Engineer: The target is the purine-binding chemotaxis protein CheW from a Bacillota bacterium: MFFYYIKIIGGVTVEKDNKVVILKTQDRKYAIDVYNVERILEYTKPKALPETSEHIIGIMSYEESILPVIDLNKRLYKEGYLDTGENKIVVIIWEDHRLGLMVDDVLEIKDIEEDKIHKKAEVNTEIKKEYLKGFIKEDEDIIIYLNPNKIFSSSQKEELKDVIKDS

The starting nanobody, numbered sequentially along the chain, is: QVQLQESGGGLVQPGGSLRLSCAASGSISFLLRMGWYRQAPGKQRELVAAIALVENTNYADSVKGRFTISRDNAKNTVYLQMNSLKPEDTAVYYCTASTLSSTDDYWGQGTQVTVSS

Predicted starting complex, target first:
């Protein structure tokens, strides 16, 4: 049928795992691979930094290192949203570092069938295709499937790494 | 709720080895990061080693090269192989785990490791 990323182990076909975490920010839903997620934290307001990109809310201490906290809506749509103190931080593994994503909620884990991942959607978005793995349609929802390693430009990645290193 | 059960602690001479195990059971939604912390008498609890679902590992400097963390996701179990043990490694070792459904970590009851001649 389909043997994309398939390794036969003990007579059992093992398919590529499209297991994702569904995240919510206001009216938007995002998906990221569960294997990018390290853990979920209760939101605490990060320390704002001067002269950083607007999508960087600030930094917080994380296990003897610095965790930059990101506003996904501002990065992807140029629109932020008000933190309510009830937000969560999704800590992800990013280029051998850690980033925090501020979200309203972590909704669920889903296994996504490859044929449910679309490269085009009827949704008006300013997000470049190279930042996405695609769109997932579920009934009335459009979920934006992200690759966290690709949503930042080279200069934005260097900025993030400098923030982590200088602290 | 998730319950964590440590095993494998005990008394060992300097230079010896121990292998700790920690099995998770209960109402497990999805285990993410698992790890080991330790607390010696009169000291603060400190991270020893942690491992993410993708098997990205993190070690305290004091144990690098001597300790190895691993996990078996089919058994919801994390292991800590401790080699070249020193008296300074004497502590209660606690297993921890995080899940998608909670911002709080789960903790085991701890297992005593004592390194002395």
């Amino acid at each position: 049928m389909f043997f994309y990323y398939i390794k036969i182990i003990g007579g059992v076909t093992v398919e590529k795992d499209n297991k994702v975490v569904i995240l919510k920010t206001q009216d938007r839903k995002y998906a990221i691979d569960v294997y990018n997620v390290e853990r979920i934290l209760e939101y605490t307001k990060p320390k704002a930094l001067p002269e950083t990109s607007e999508h960087i809310i600030g930094i917080m201490s994380y296990e003897e290192s610095i965790l930059p906290v990101i506003d996904l809506n501002k990065r992807l749509y140029k629109e932020g949203y008000l933190d309510t103190g009830e937000n969560k931080i999704v800590v992800i593994i990013w280029e051998d570092h850690r980033l925090g994503l501020m979200v309203d909620d972590v909704l669920e884990i889903k296994d996504i069938e490859e044929d449910k991942i679309h490269k085009k959607a009827e949704v008006n978005t300013e997000i470049k295709k190279e930042y996405l793995k695609g769109f997932i349609k579920e009934d009335e929802d459009i979920i934006i499937y992200l690759n966290p390693n690709k949503i930042f430009s080279s200069s934005q990645k260097e900025e993030l790494k400098d923030v982590i290193k200088d602290s | 709720q998730v319950q964590l059960q440590e095993s494998g602690g005990g008394l060992v001479q300097p230079g010896g080895s121990l292998r700790l195990s920690c099995a998770a059971s209960g109402s497990i939604s999805f285990l993410l990061r698992m790890g080991w912390y330790r607390q010696a008498p009169g000291k603060q609890r400190e991270l020893v080693a942690a491992i993410a679902l993708v098997e990205n590992t993190n070690y305290a400097d004091s144990v690098k090269g001597r300790f190895t963390i691993s996990r078996d996701n089919a058994k919801n179990t994390v292991y800590l192989q401790m080699n070249s043990l020193k008296p300074e490694d004497t502590a209660v070792y606690y297993c921890t785990a995080s899940t998608l459904s909670s911002t709080d970590d789960y903790w085991g009851q701890g297992t005593q490791v004592t390194v002395s001649s």

Analyst: All structures and outcomes here are computed rather than measured, and real binding may differ.

Engineer: The binder's N58, in CDR2, only grazes the target's E63. Should I expect N58K to boost binding?

Analyst: Yes, a boost is likely. K58 forms a salt bridge with E63, probably because lysine supplies both reach and positive charge. The pose shifts, and binder T103 loses contact with target K88. This becomes the working design.

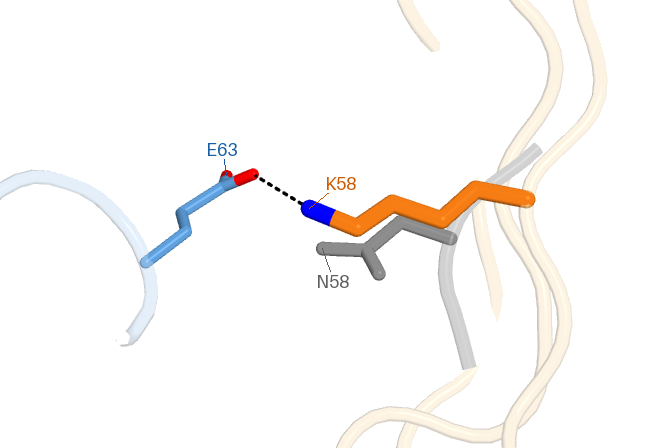
N58K beside target E63, with the old side chain gray, the new one orange and target residues blue. Each close-up shows one of several predicted models, with close polar atoms joined by dashes; the discussion ignores those that don't recur across predictions.

Engineer: L32, in the binder's CDR1, rests against target V37 and E38. Does L32D hurt or help predicted binding?

Analyst: It hurts badly, leaving no reliable pose. Aspartate presumably gives up hydrophobic packing while bringing negative charge near E38.

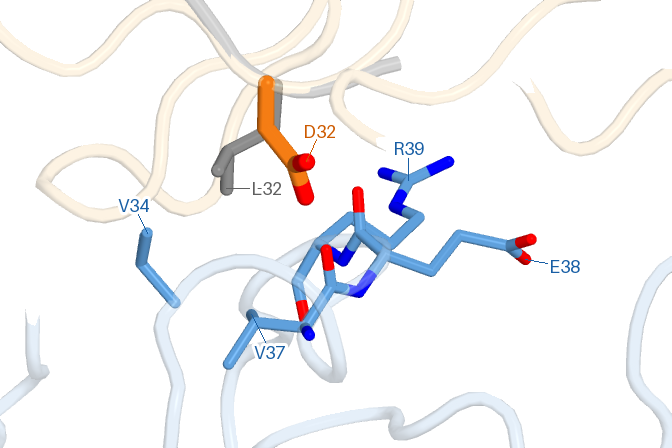
L32D overlaid on the earlier pose, with target V34, V37, E38 and R39.

Engineer: Binder R33, also in CDR1, lies against target E38 and salt-bridges to E38 and E63, though it sits near the positive R39. Would R33N be an upgrade?

Analyst: No, a large predicted downgrade, with no dependable placement on the target. A short, neutral asparagine cannot make those salt bridges, which seem to outweigh any repulsion from R39.

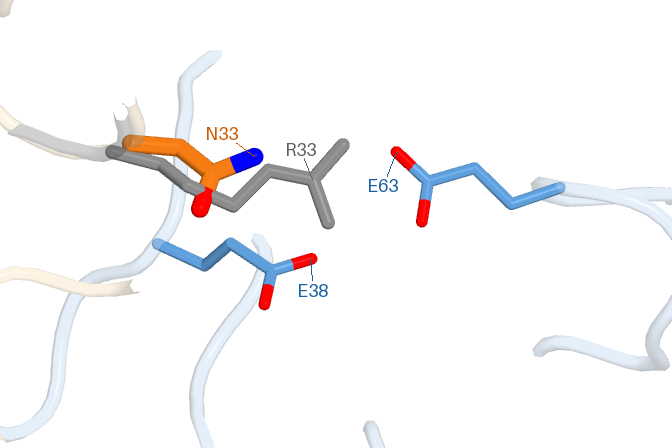
R33N with target E38 and E63.

Engineer: The binder's S98, in CDR3, brushes target E38 and R39. Is S98A predicted to bind better or worse than the working design?

Analyst: Better, so it carries forward. A98 packs against R39, and a small nonpolar group may suit this spot better than a hydroxyl.

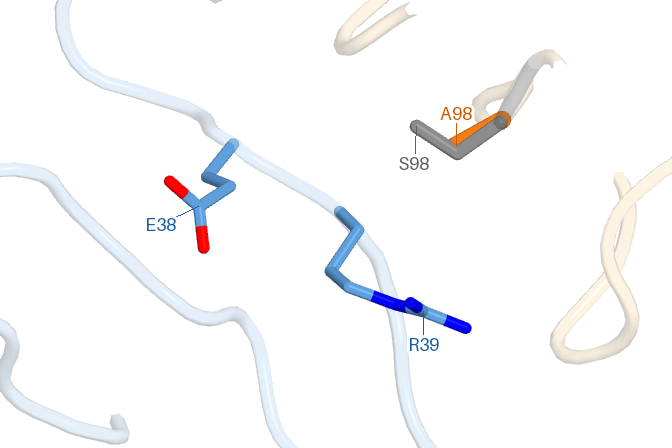
S98A with target E38 and R39.

Engineer: Binder F30, in CDR1, sits against target K19, V34 and I109. Does F30W improve the modelled affinity?

Analyst: No, modelled affinity drops, and F30 stays. Tryptophan meets the same three residues, and binder L100 even adds contact with target V106. The contacts don't explain the loss, though the larger ring may fit awkwardly.

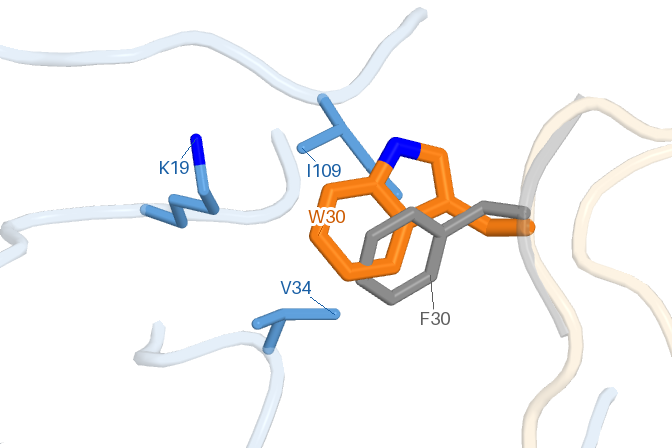
F30W with target K19, V34 and I109.

Engineer: Evaluate E55L, N56S and K58N together in the binder's CDR2. E55 has no stable partner, N56 contacts target I93 and hydrogen-bonds to target R98, and K58 pairs with E63.

Analyst: The variant probably underperforms the working design by a wide margin. L55 finds no partner either, S56 only skims R98, and N58 loses the salt bridge. Undoing the earlier lysine gain plausibly contributes, but the three effects cannot be separated.

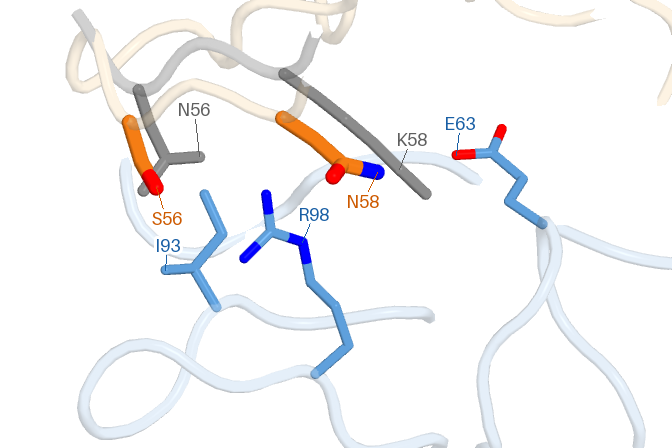
N56S and K58N with target E63, I93 and R98.

Engineer: Binder D105, in CDR3, forms a salt bridge with target R39. Should I expect a boost from D105Y?

Analyst: No, expect no real change, so D105 stays. Tyrosine packs against R39, binder T103 gains a backbone hydrogen bond to it, and binder R33 no longer sits near its charge. Binder L100 also reaches target V106. Together these may offset the lost salt bridge.

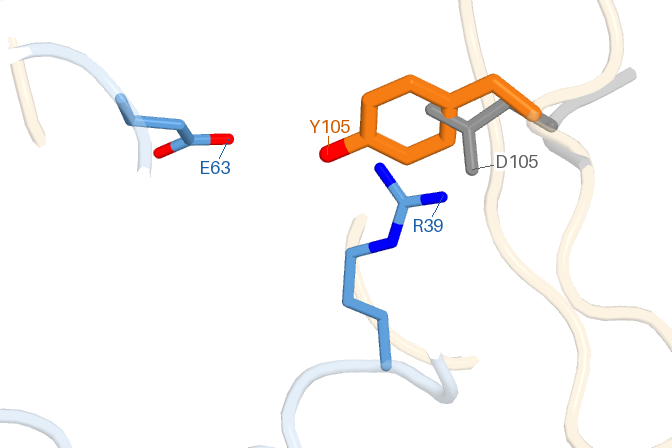
D105Y with target R39 and E63.

Engineer: In the binder, L32 contacts target V37 and E38, V54 in CDR2 contacts Y35, and T103 in CDR3 lies along I40, L41 and E42. Does combining L32G, V54Y and T103A hurt or help?

Analyst: It hurts predicted binding. Y54 and A103 keep their partners, but G32 hardly reaches E38. The pose shifts, binder R33 loses its E38 salt bridge, and binder L100 trades target V21 for V34 and V37. Removing the leucine is a plausible cause, though it isn't isolated here.

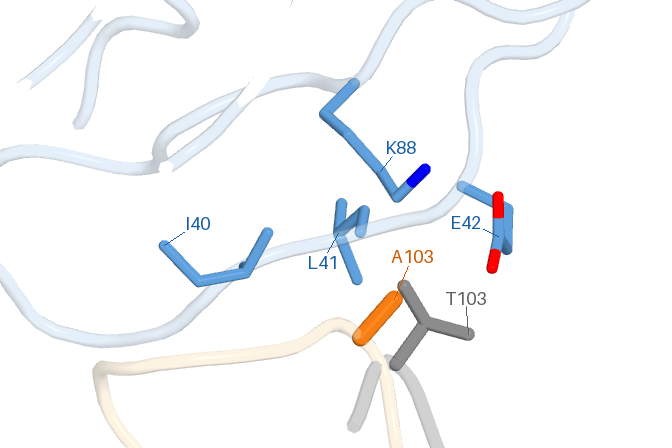
T103A with target I40, L41, E42 and K88.

Engineer: Suppose the binder takes F30Y, E55L and T103I. F30 touches target K19, V34 and I109, E55 nothing consistently, and T103 the I40 to E42 stretch. Is that an upgrade?

Analyst: No, a steep predicted downgrade. Y30 keeps its contacts and L55 remains unpartnered, while I103 loses I40 and binder N56 loses target I93 and R98. Both variants containing E55L fare very poorly, which casts suspicion on it without proving it responsible.

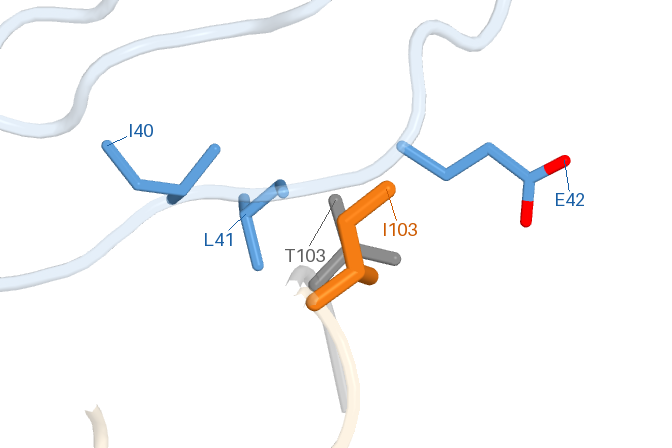
T103I with target I40, L41 and E42.

Engineer: Binder V54 leans on target Y35. Would V54S be expected to bind better or worse?

Analyst: Neither, it's about the same, and valine stays. Serine still meets Y35, and binder L100 picks up target V106. This position apparently doesn't need a hydrophobic side chain.

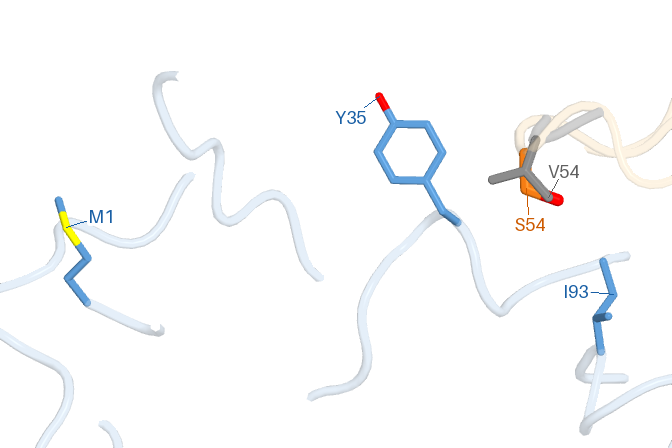
V54S with target M1, Y35 and I93.

Engineer: Back at binder L32, which packs against target V37 and E38, does L32R improve predicted affinity?

Analyst: No, predicted affinity drops sharply, and no convincing pose emerges. Arginine might seem a match for E38, but both charges fare badly here, suggesting that leucine's nonpolar fit is what counts.

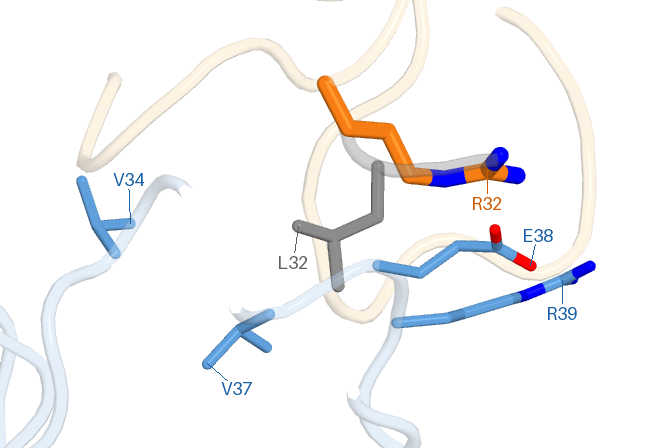
L32R with target V34, V37, E38 and R39.

Engineer: Evaluate F30V, N56V and L100V in the binder. F30 contacts target K19, V34 and I109, N56 engages target I93 and R98, and L100 in CDR3 contacts V21, I40 and I109.

Analyst: The variant probably outperforms the working design, and all three replacements carry forward. V30 keeps its partners, V100 keeps V21 and I109 but loses I40, and V56 only grazes R98. Binder V54 also eases off target Y35. Thinner contacts don't explain a gain. Compact side chains may seat better around I109, but no single replacement earns the credit.

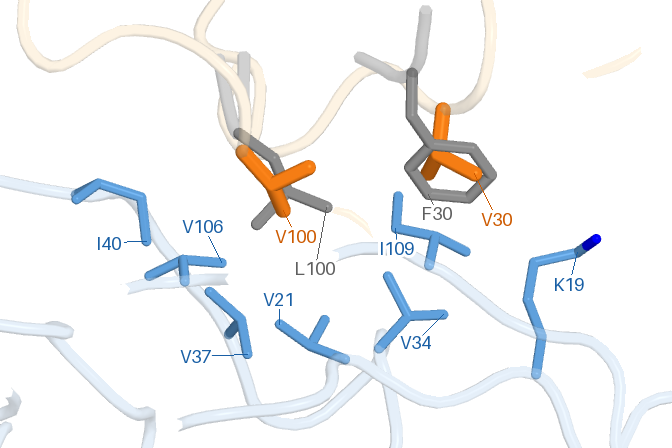
L100V and F30V with target K19, V21, V34, V37, I40, V106 and I109.

Engineer: Binder A52, in CDR2, just reaches target I93. Should I expect A52D to boost binding?

Analyst: No, expect a large decline. D52 packs against I93 but brings negative charge close to target E38, and binder L32 loses V37. Repulsion probably outweighs the added packing, including binder V54's return to Y35.

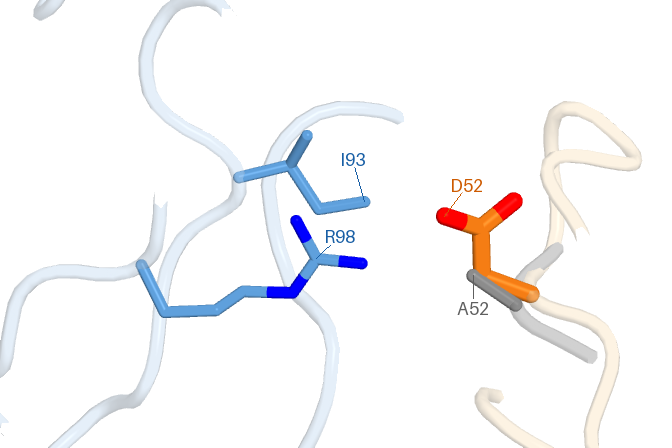
A52D with target I93 and R98.

Engineer: Binder D104, in CDR3, makes no lasting target contact. Does D104S hurt or help?

Analyst: Neither, in the prediction, so D104 stays. Serine has no steady partner either, which probably explains the tie, although binder V54 regains target Y35.

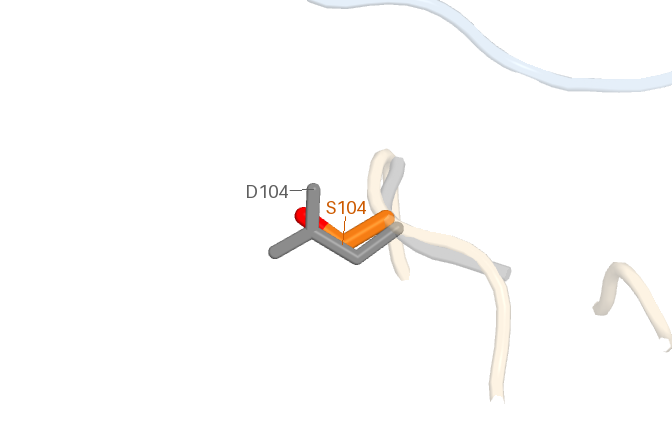
D104S, with no target residue close enough to draw.

Engineer: Suppose the binder gets S29N, V30L and T103K. S29 in CDR1 brushes target I109, V30 contacts K19, V34 and I109, and T103 contacts I40, L41, E42 and K88. Would that be an upgrade?

Analyst: No, a predicted downgrade. N29 still only brushes I109, L30 loses K19, and K103 retains just E42. Binder L32 comes away from V37 and E38, though V54 regains Y35. The lost packing may be responsible, but the blame can't be assigned to one replacement.

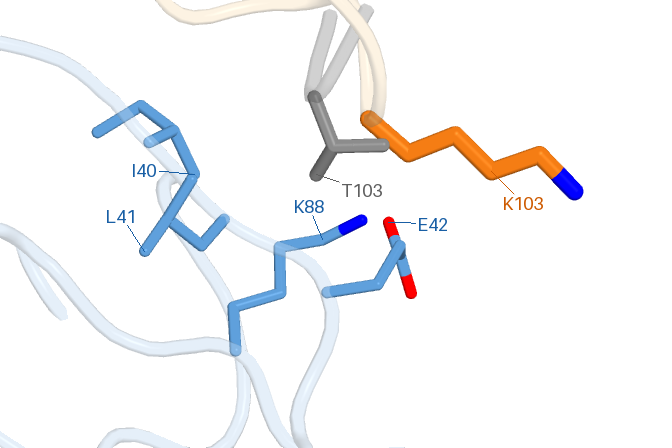
T103K with target I40, L41, E42 and K88.

Engineer: Binder V54 now sits only loosely by target Y35 and I93. Is V54M predicted to bind better or worse?

Analyst: Neither, it's about level, so valine remains. Methionine packs against Y35, N36 and I93, yet, as with serine, the position seems to matter little.

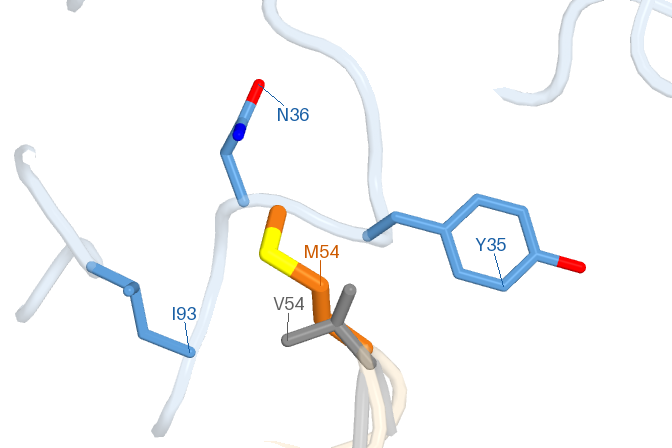
V54M with target Y35, N36 and I93.

Engineer: Binder A98 now touches target E38 and R39 only lightly. Does A98D improve the computed affinity?

Analyst: No, computed affinity falls steeply. D98 gains packing and a salt bridge with R39, and binder L32 and R33 add contacts there, but R33 loses its salt bridge to E38. The new charge pair seems to disrupt a more valuable one.

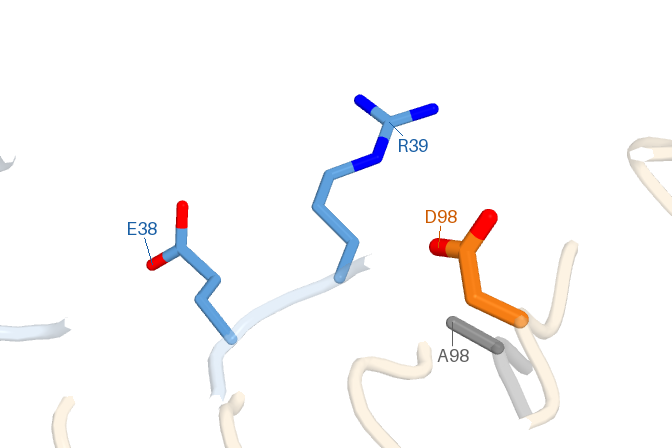
A98D with target E38 and R39.

Engineer: Evaluate K58R. Binder K58 salt-bridges to target E63 and hydrogen-bonds to its backbone.

Analyst: It probably matches the working design, so lysine stays. Arginine keeps both interactions and adds packing on E63, suggesting that either long, positive side chain serves.

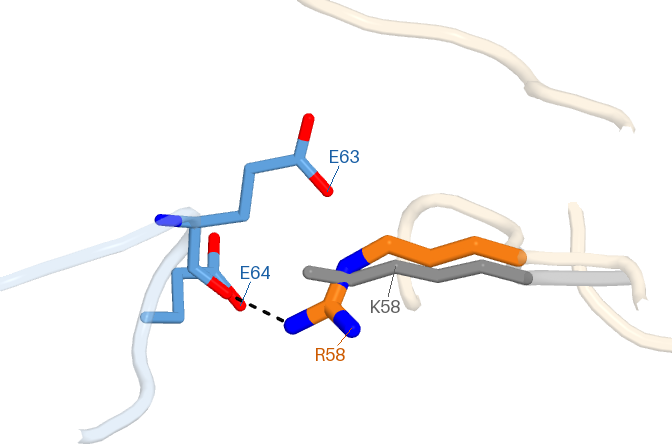
K58R with target E63 and E64.

Engineer: Which design comes out best overall?

Analyst: The one carrying F30V, N56V, N58K, S98A and L100V. It is predicted to bind far better than the start, with a confidently modelled interface: QVQLQESGGGLVQPGGSLRLSCAASGSISVLLRMGWYRQAPGKQRELVAAIALVEVTKYADSVKGRFTISRDNAKNTVYLQMNSLKPEDTAVYYCTAATVSSTDDYWGQGTQVTVSS

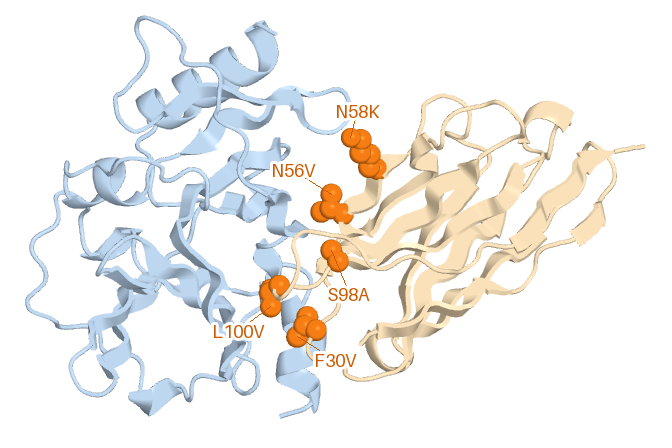
The final complex, with the target pale blue, the binder pale orange and side chains that differ from the start as orange spheres.

Engineer: What does this target want from a binder?

Analyst: The predictions favor positive charge facing the target's E38 and E63. Binder R33 bridges both and forms a backbone hydrogen bond with E38, while lysine or arginine at 58 engages E63.

They also favor nonpolar packing, with binder L32 on target V37 and E38, L53 on V34 and Y35, and V30 and V100 around I109, although those valines are supported only jointly with V56. Binder 98 does best with alanine among the residues tried, and T103 covers target I40 to E42 and K88. Binder 105 meets R39 about equally well with aspartate or tyrosine, and 54 and 104 appear tolerant.

In the binder, the predictions argue against either charge at 32, asparagine at 33, tryptophan at 30, and aspartate at 52 or 98. Above all, they disfavor disturbing the contacts around the target's E38, even in exchange for new ones.